The binder covered a surface of fructose PTS transporter subunit IIA, from Carnobacterium maltaromaticum, where a helical stretch rich in leucine and alanine lay beside a methionine-bearing loop and several charged side chains. It was a 94-residue minibinder that met this surface with its second and third helices.

Target sequence: MNLLREELIDLESRATTQNEAFREIAKIAVKNGYGTDEKAIIASLVERESEGTTGMMDGFSIPHAKCSEISHPAIIILRMKNELEWNSLDGKPIKVIVSLLIPTEEAGTTHLKILAKVAKLLMNSEVKEGLKTTTNKLALIDLISRKIEM

Starting binder: SKKNLTPKEFEALLKKVQKMLDKENKGMLKYLERVKAKKNTLEIRTVIAIFRLFVYVQKKYIKLLKNADEIEEVVEIMKEAREAVFEKAEEILQ

Predicted starting complex, target first:
């Protein structure tokens, strides 16, 4: 099961709140066979957020969850039609969500490996620009794949 | 790799490695904060936020590791993370 696929990308998300974004992430995961329980996935994302904001800088957030109702590791990307309030570290709203979903059964190292891949993306100006502006999901996947090993 | 450690030996190794990682990660955070003090850009604040997230995730999940090979893998991942943020911070100072 691929870590990132076209079906895991929504470049025109209509979510208007953090909770709506979490619901969309969980729905995408379950619809595409990456999870089995939307409510459990949402609860895990909410629990992680309660431990400290996942809203980084420059309109990006990295909400992430580890739970047994996630069947396969996934990166889910949402680009917001309208920026969301996320209590971000720089006080700015979120334009792009890069979410990480990891099964509890995966080794503890798997989460760090995937996070390392995402971190490299978010420190890369070309990738960040592509995440905000590209109109083609396959082009976005190609750009990301060139910058990290997927 | 020492996959045949007793439970006691494994727990001791885990604690020793976490203590070492805590020291190295704190040192890197102090360096990054000094870079921010000299050149407080969006880029350095992003680097710091990402590295703090790495430290958080590493500490949260180290208890789920099951053998010495996984511990060694975590040490290497965090070393690479420190190297990446160091390199980026040096670019920012230029």
């Amino acid at each position: 099961m691929n870590l990132l696929r076209e079906e895991l990308i929504d470049l025109e998300s209509r979510a208007t709140t953090q909770n709506e974004a979490f619901r969309e992430i969980a729905k995408i995961a379950v619809k595409n066979g990456y999870g089995t329980d939307e409510k459990a996935i949402i609860a895990s994302l909410v629990e992680r957020e309660s431990e400290g904001t996942t809203g980084m800088m420059d309109g990006f957030s990295i909400p992430h969850a580890k739970c047994s109702e996630i069947s396969h590791p996934a990166i889910i990307i949402l680009r917001m039609k309208n920026e969301l309030e996320w209590n971000s570290l720089d006080g700015k709203p979120i334009k792009v969500i890069v979410s990480l979903l990891i099964p509890t059964e995966e080794a503890g190292t798997t989460h760090l490996k995937i996070l390392a891949k995402v971190a490299k993306l978010l420190m890369n100006s070309e990738v960040k620009e592509g995440l905000k502006t590209t109109t083609n999901k396959l082009a976005l996947i190609d750009l990301i794949s060139r910058k990290i090993e997927m | 790799s020492k996959k045949n450690l007793t439970p006691k030996e494994f727990e001791a190794l885990l604690k020793k490695v976490q203590k070492m990682l805590d020291k190295e990660n704190k040192g890197m955070l102090k360096y990054l904060e000094r870079v921010k003090a000299k050149k407080n850009t969006l880029e350095i604040r992003t680097v710091i936020a990402i590295f703090r997230l790495f430290v958080y995730v590493q500490k949260k999940y180290i208890k789920l590791l099951k053998n010495a090979d996984e511990i060694e893998e975590v040490v290497e991942i965090m070393k690479e993370a420190r190297e990446a943020v160091f390199e980026k911070a040096e670019e920012i100072l230029q």

All structures and binding outcomes here were predicted in silico, not measured. Each step was made on the best design so far, called the baseline, and compared with it.

## Step 1: R45V and E70T

With R45V and E70T, the binder was predicted to bind far less tightly. R45, on helix 2, had rested against target M57, while E70, on helix 3, had only grazed target T109. The variant could not be placed reliably, leaving the cause unclear, and both replacements were dropped.

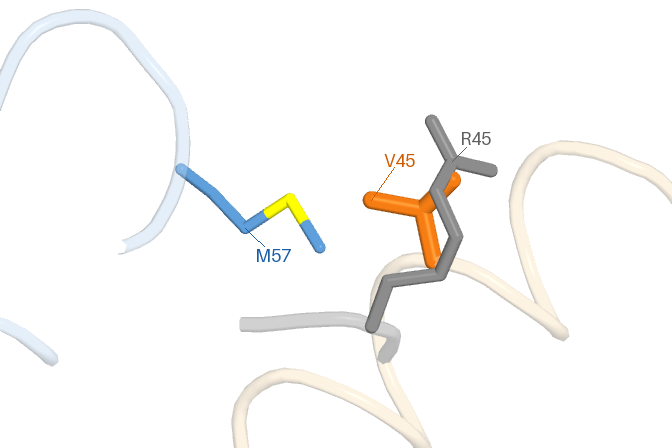
R45V near target M57, overlaid on the baseline pose, with the old side chain gray, the new one orange and target residues blue. Here and below, any dashes link polar atoms that lie close in one sampled model; the text follows the consensus of the predictions, so the two can differ.

## Step 2: I50N and F54V

In silico, I50N and F54V raised affinity greatly and became the baseline. On helix 2, I50 had touched target A119, L122 and M123; N50 kept only A119, adding a hydrogen bond to its backbone. F54 had covered target L115, A116 and A119, whereas V54 met just A116. Binder V47 and L53 newly reached target M123 and M56, respectively. Removing the bulky ring may have let the helix settle better, although neither replacement was tested alone.

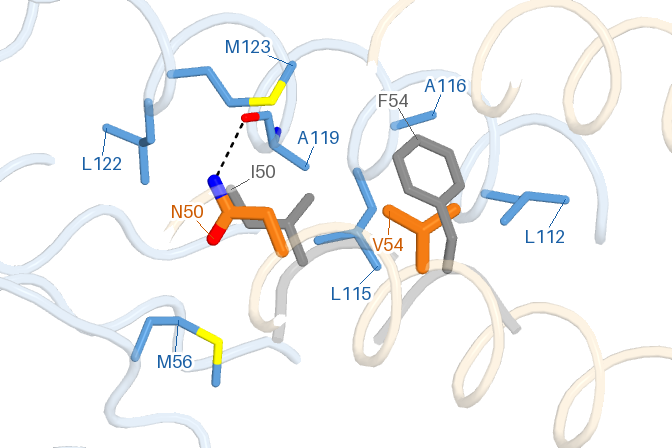
I50N and F54V among target L115, A116, A119, L122 and M123.

## Step 3: E73D and A84F

E73D and A84F, both on helix 3, severely impaired modelled binding and were set aside. E73 had formed a hydrogen bond with target T109 and a salt bridge with target K113, while A84 had lain against target K120. No dependable complex emerged. Aspartate may have been too short to reach, or phenylalanine too large to fit.

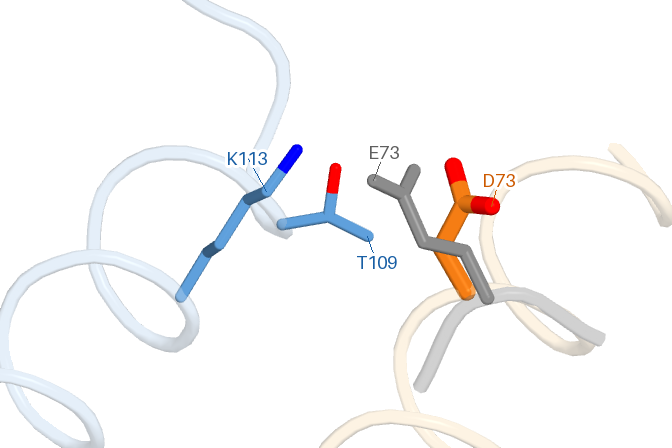
E73D beside target T109 and K113, overlaid on the baseline pose.

## Step 4: V57S and Q58M

With V57S and Q58M, the computed association deteriorated sharply, so the baseline stood. On helix 2, V57 had nestled against target H64, L112 and L115, and Q58 had also touched L112. The variant had no trustworthy placement. A small polar serine plausibly suited this largely nonpolar patch poorly, but the methionine could also have contributed.

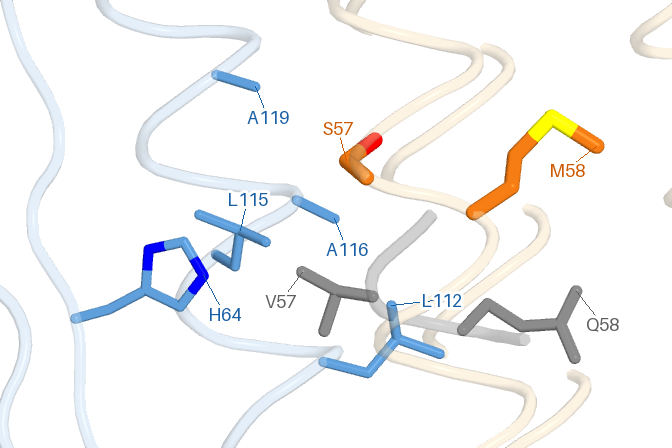
V57S and Q58M near target H64, L112 and L115, overlaid on the baseline pose.

## Step 5: A84L

After A84L, the binder was predicted to hold the target far more loosely than the baseline did. Leucine kept alanine's contact with target K120 and added M123, while binder E73 lost its hydrogen bond to target T109. These contacts did not readily explain so large a loss; perhaps helix 3 needed a small residue here to approach closely. Alanine was retained.

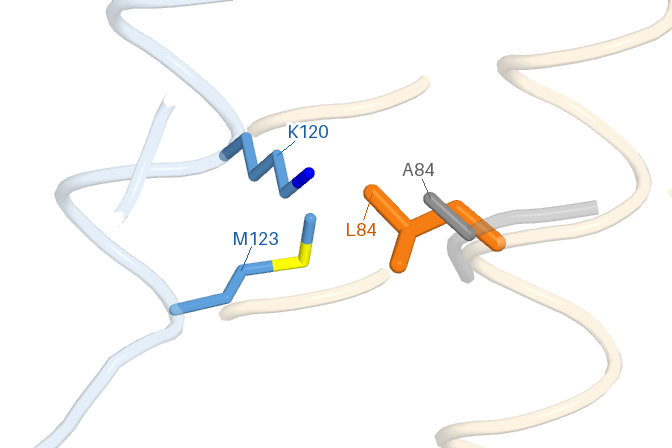
A84L beside target K120 and M123.

## Step 6: V54I

With V54I, the modelled binder appeared to bind about as tightly, and valine stayed. Isoleucine, one carbon larger, reached target A119 as well as A116 without evident benefit. The hydrogen bond from binder E73 to target T109 vanished again, suggesting that its loss alone had not caused the decline in step 5.

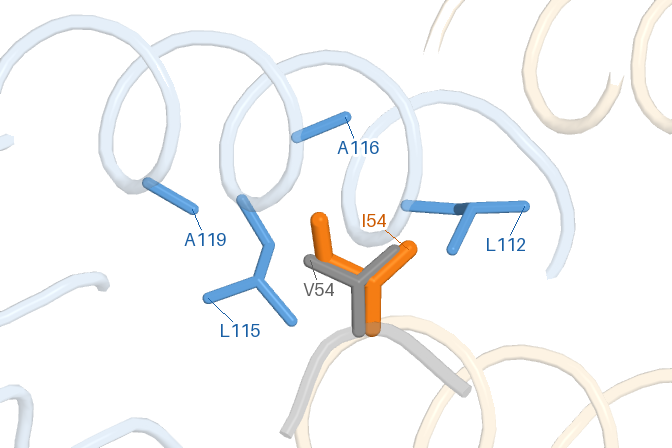
V54I among target L112, L115, A116 and A119.

## Step 7: A81F

In silico, A81F raised affinity and was carried forward. Alanine at this helix 3 position had made no lasting contact, whereas phenylalanine reached target A116 and A119. Their short side chains probably left a shallow hydrophobic surface for the ring to cover. Binder K88 also gained a hydrogen bond to the backbone of target M123.

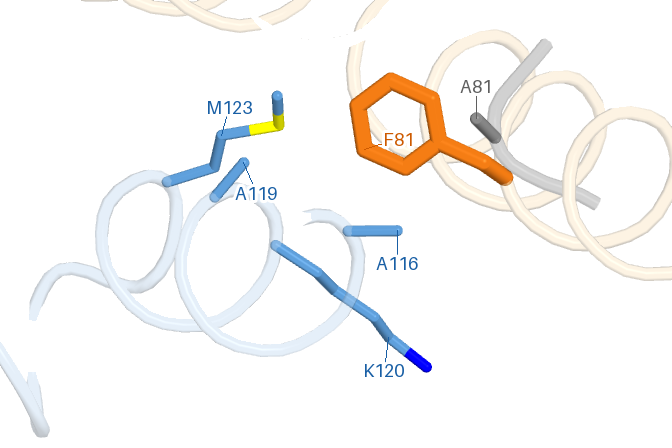
A81F facing target A116, A119, K120 and M123.

## Step 8: L53F and K60Y

L53F and K60Y greatly weakened predicted binding and were discarded. On helix 2, L53 had fitted against target M56, H64 and L115, and K60 had formed a salt bridge with target E51. Tyrosine removed that positive charge, and phenylalanine may have crowded the leucine's site. Without a reliable pose, neither explanation could be checked.

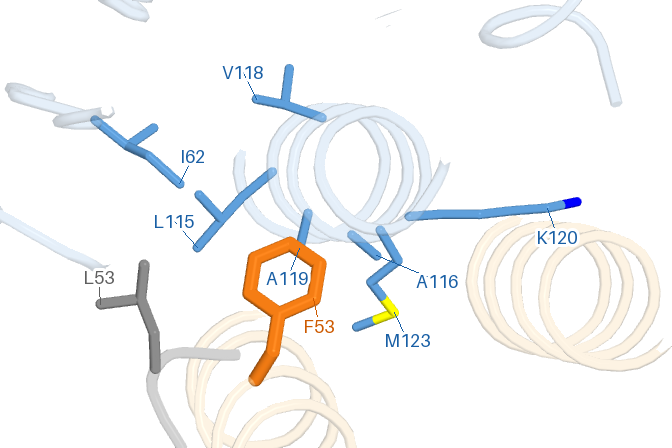
L53F near target I62, L115 and A119, overlaid on the baseline pose.

## Step 9: N50H and I77L

With N50H and I77L, the computed association seemed to hold, and the baseline was unchanged. H50 gave up the backbone hydrogen bond but touched target M56, A119, L122 and M123. On helix 3, L77 met target L112 and K113 as isoleucine had. Binder V85 and K88 lost their packing against target M123, so gains and losses may have cancelled.

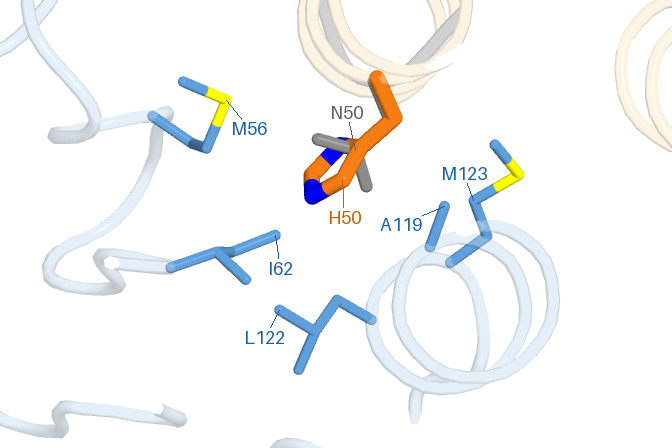
N50H among target M56, A119, L122 and M123.

## Step 10: V54Y and Q58V

After V54Y and Q58V, the binder was expected to grip the target far more loosely, and neither was kept. V54 had touched target L115 and A116, but Y54 met M123 instead, and V58 lost glutamine's contact with target L112. Binder I77 and M78 also left L112, and F81 left target A116. This suggested a shifted interface, possibly forced by the large ring at position 54.

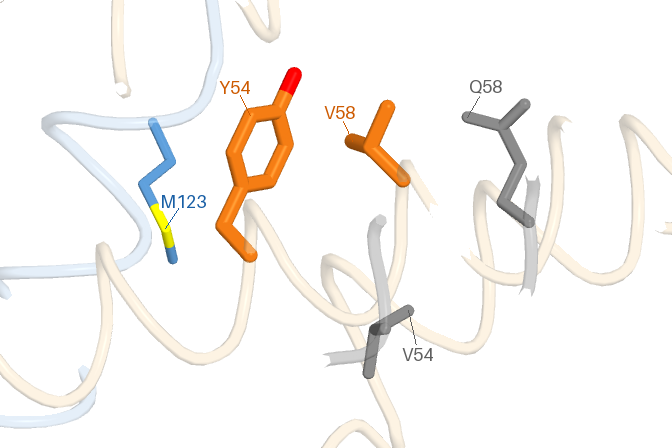
V54Y and Q58V with target M123, the old binder overlaid on the new pose.

## Step 11: A84P and V85A

With A84P and V85A, the binder was predicted to bind far less tightly, and the pair was rejected. A84 had touched target K120 and V85 target M123; neither new residue kept a steady contact, and binder K88 also let go of M123. Proline may have distorted helix 3, while alanine offered less nonpolar surface than valine.

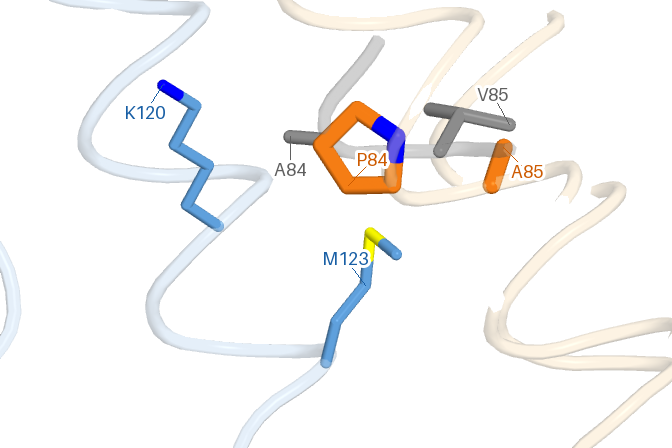
A84P and V85A beside target K120 and M123.

## Step 12: M78I

In silico, M78I left affinity essentially unaltered, so methionine remained. Both side chains leaned from helix 3 onto target L112, suggesting that this contact accepted either a flexible or a branched hydrophobic residue.

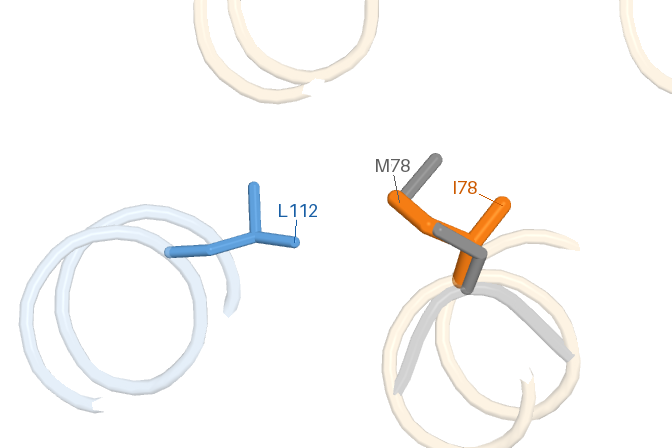
M78I beside target L112.

## Step 13: R45L and V85E

R45L and V85E strongly impaired computed binding and were not adopted. R45 had only brushed target M57 in this baseline, whereas V85 had sat against target M123. No reliable arrangement was found. A charged glutamate would be a poor partner for methionine, though both variants lacking R45 had fared badly, so the arginine may also have mattered.

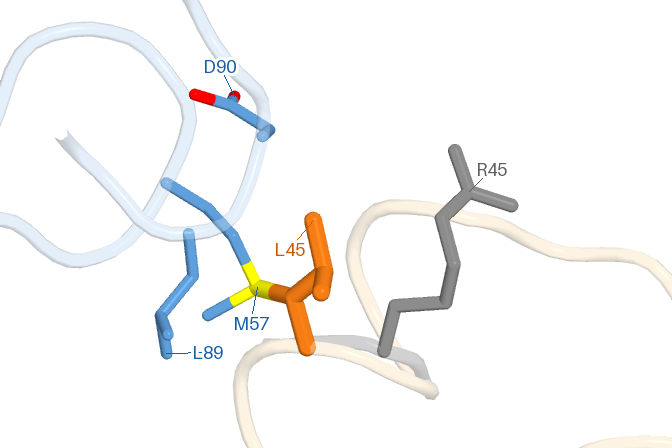
R45L near target M57, L89 and D90.

## Step 14: N50L and Y61D

With N50L and Y61D, the predicted association improved, and both entered the baseline. L50 traded the hydrogen bond to the target backbone for nonpolar contact with target M56, A119 and L122. Further along helix 2, Y61 had lain against target K66 and H111; D61 preserved its hydrogen bond to H111 and formed a salt bridge with K66. Binder L64 also reached target A107. Better packing, charge pairing or both could have supplied the gain.

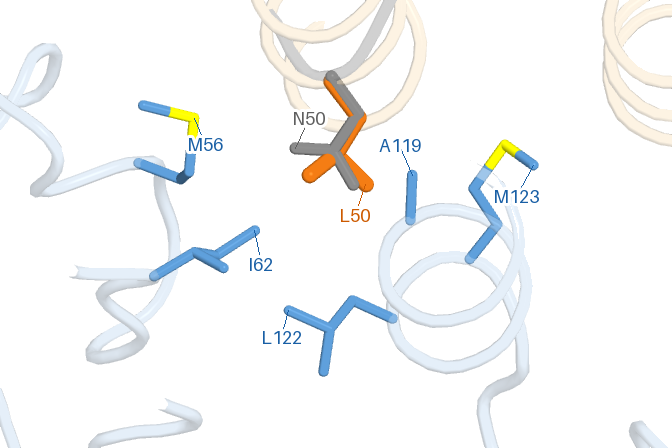
N50L among target M56, I62, A119, L122 and M123.

## Step 15: V57K and K60R

After V57K and K60R, the modelled binder held the target about as tightly as the baseline, which was retained. K57 kept valine's contacts with target H111 and L115, added L112, and hydrogen-bonded to H111 as binder D61 ceased to. Its long carbon chain probably supplied packing that serine could not. R60 preserved the salt bridge to target E51 but lay near the like charge of target K66, perhaps offsetting any gain.

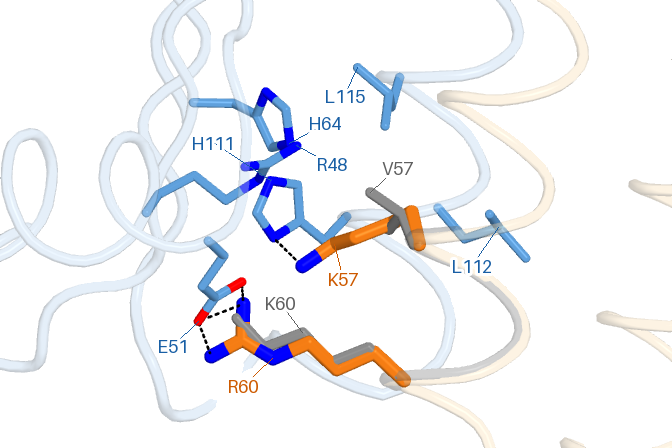
V57K and K60R near target E51, H111, L112 and L115.

## The resulting design

The best design came from step 14. It differed from the start by I50L, F54V, Y61D and A81F, and was predicted to bind far more tightly.

Final binder: SKKNLTPKEFEALLKKVQKMLDKENKGMLKYLERVKAKKNTLEIRTVIALFRLVVYVQKKDIKLLKNADEIEEVVEIMKEFREAVFEKAEEILQ

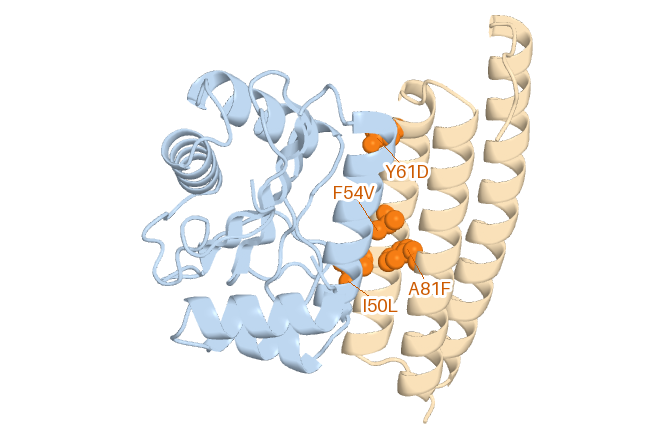
The final complex, with the target pale blue, the binder pale orange and side chains that differ from the start as orange spheres.

The predictions favored a hydrophobic center of medium-sized aliphatic side chains, with binder L50, L53 and V54 covering target M56, L115, A116, A119 and L122. Isoleucine served equally at position 54, as did aliphatic alternatives at 77 and 78 against target L112. Phenylalanine at 81, over the two target alanines, was the only replacement to help when tested alone. Nearby, the preferred designs kept a small alanine at 84 and a nonpolar valine at 85 against target K120 and M123.

Around this center, the predictions favored complementary polar groups: lysine or arginine at binder position 60 for target E51, aspartate at 61 for target K66 and H111, and glutamate at 73 near target T109. They argued most directly against extra bulk at 84. On the weaker evidence of paired replacements, they also disfavored aromatic rings at 53, 54 and 60, serine at 57, proline at 84, alanine or glutamate at 85, and the removal of R45 or Q58.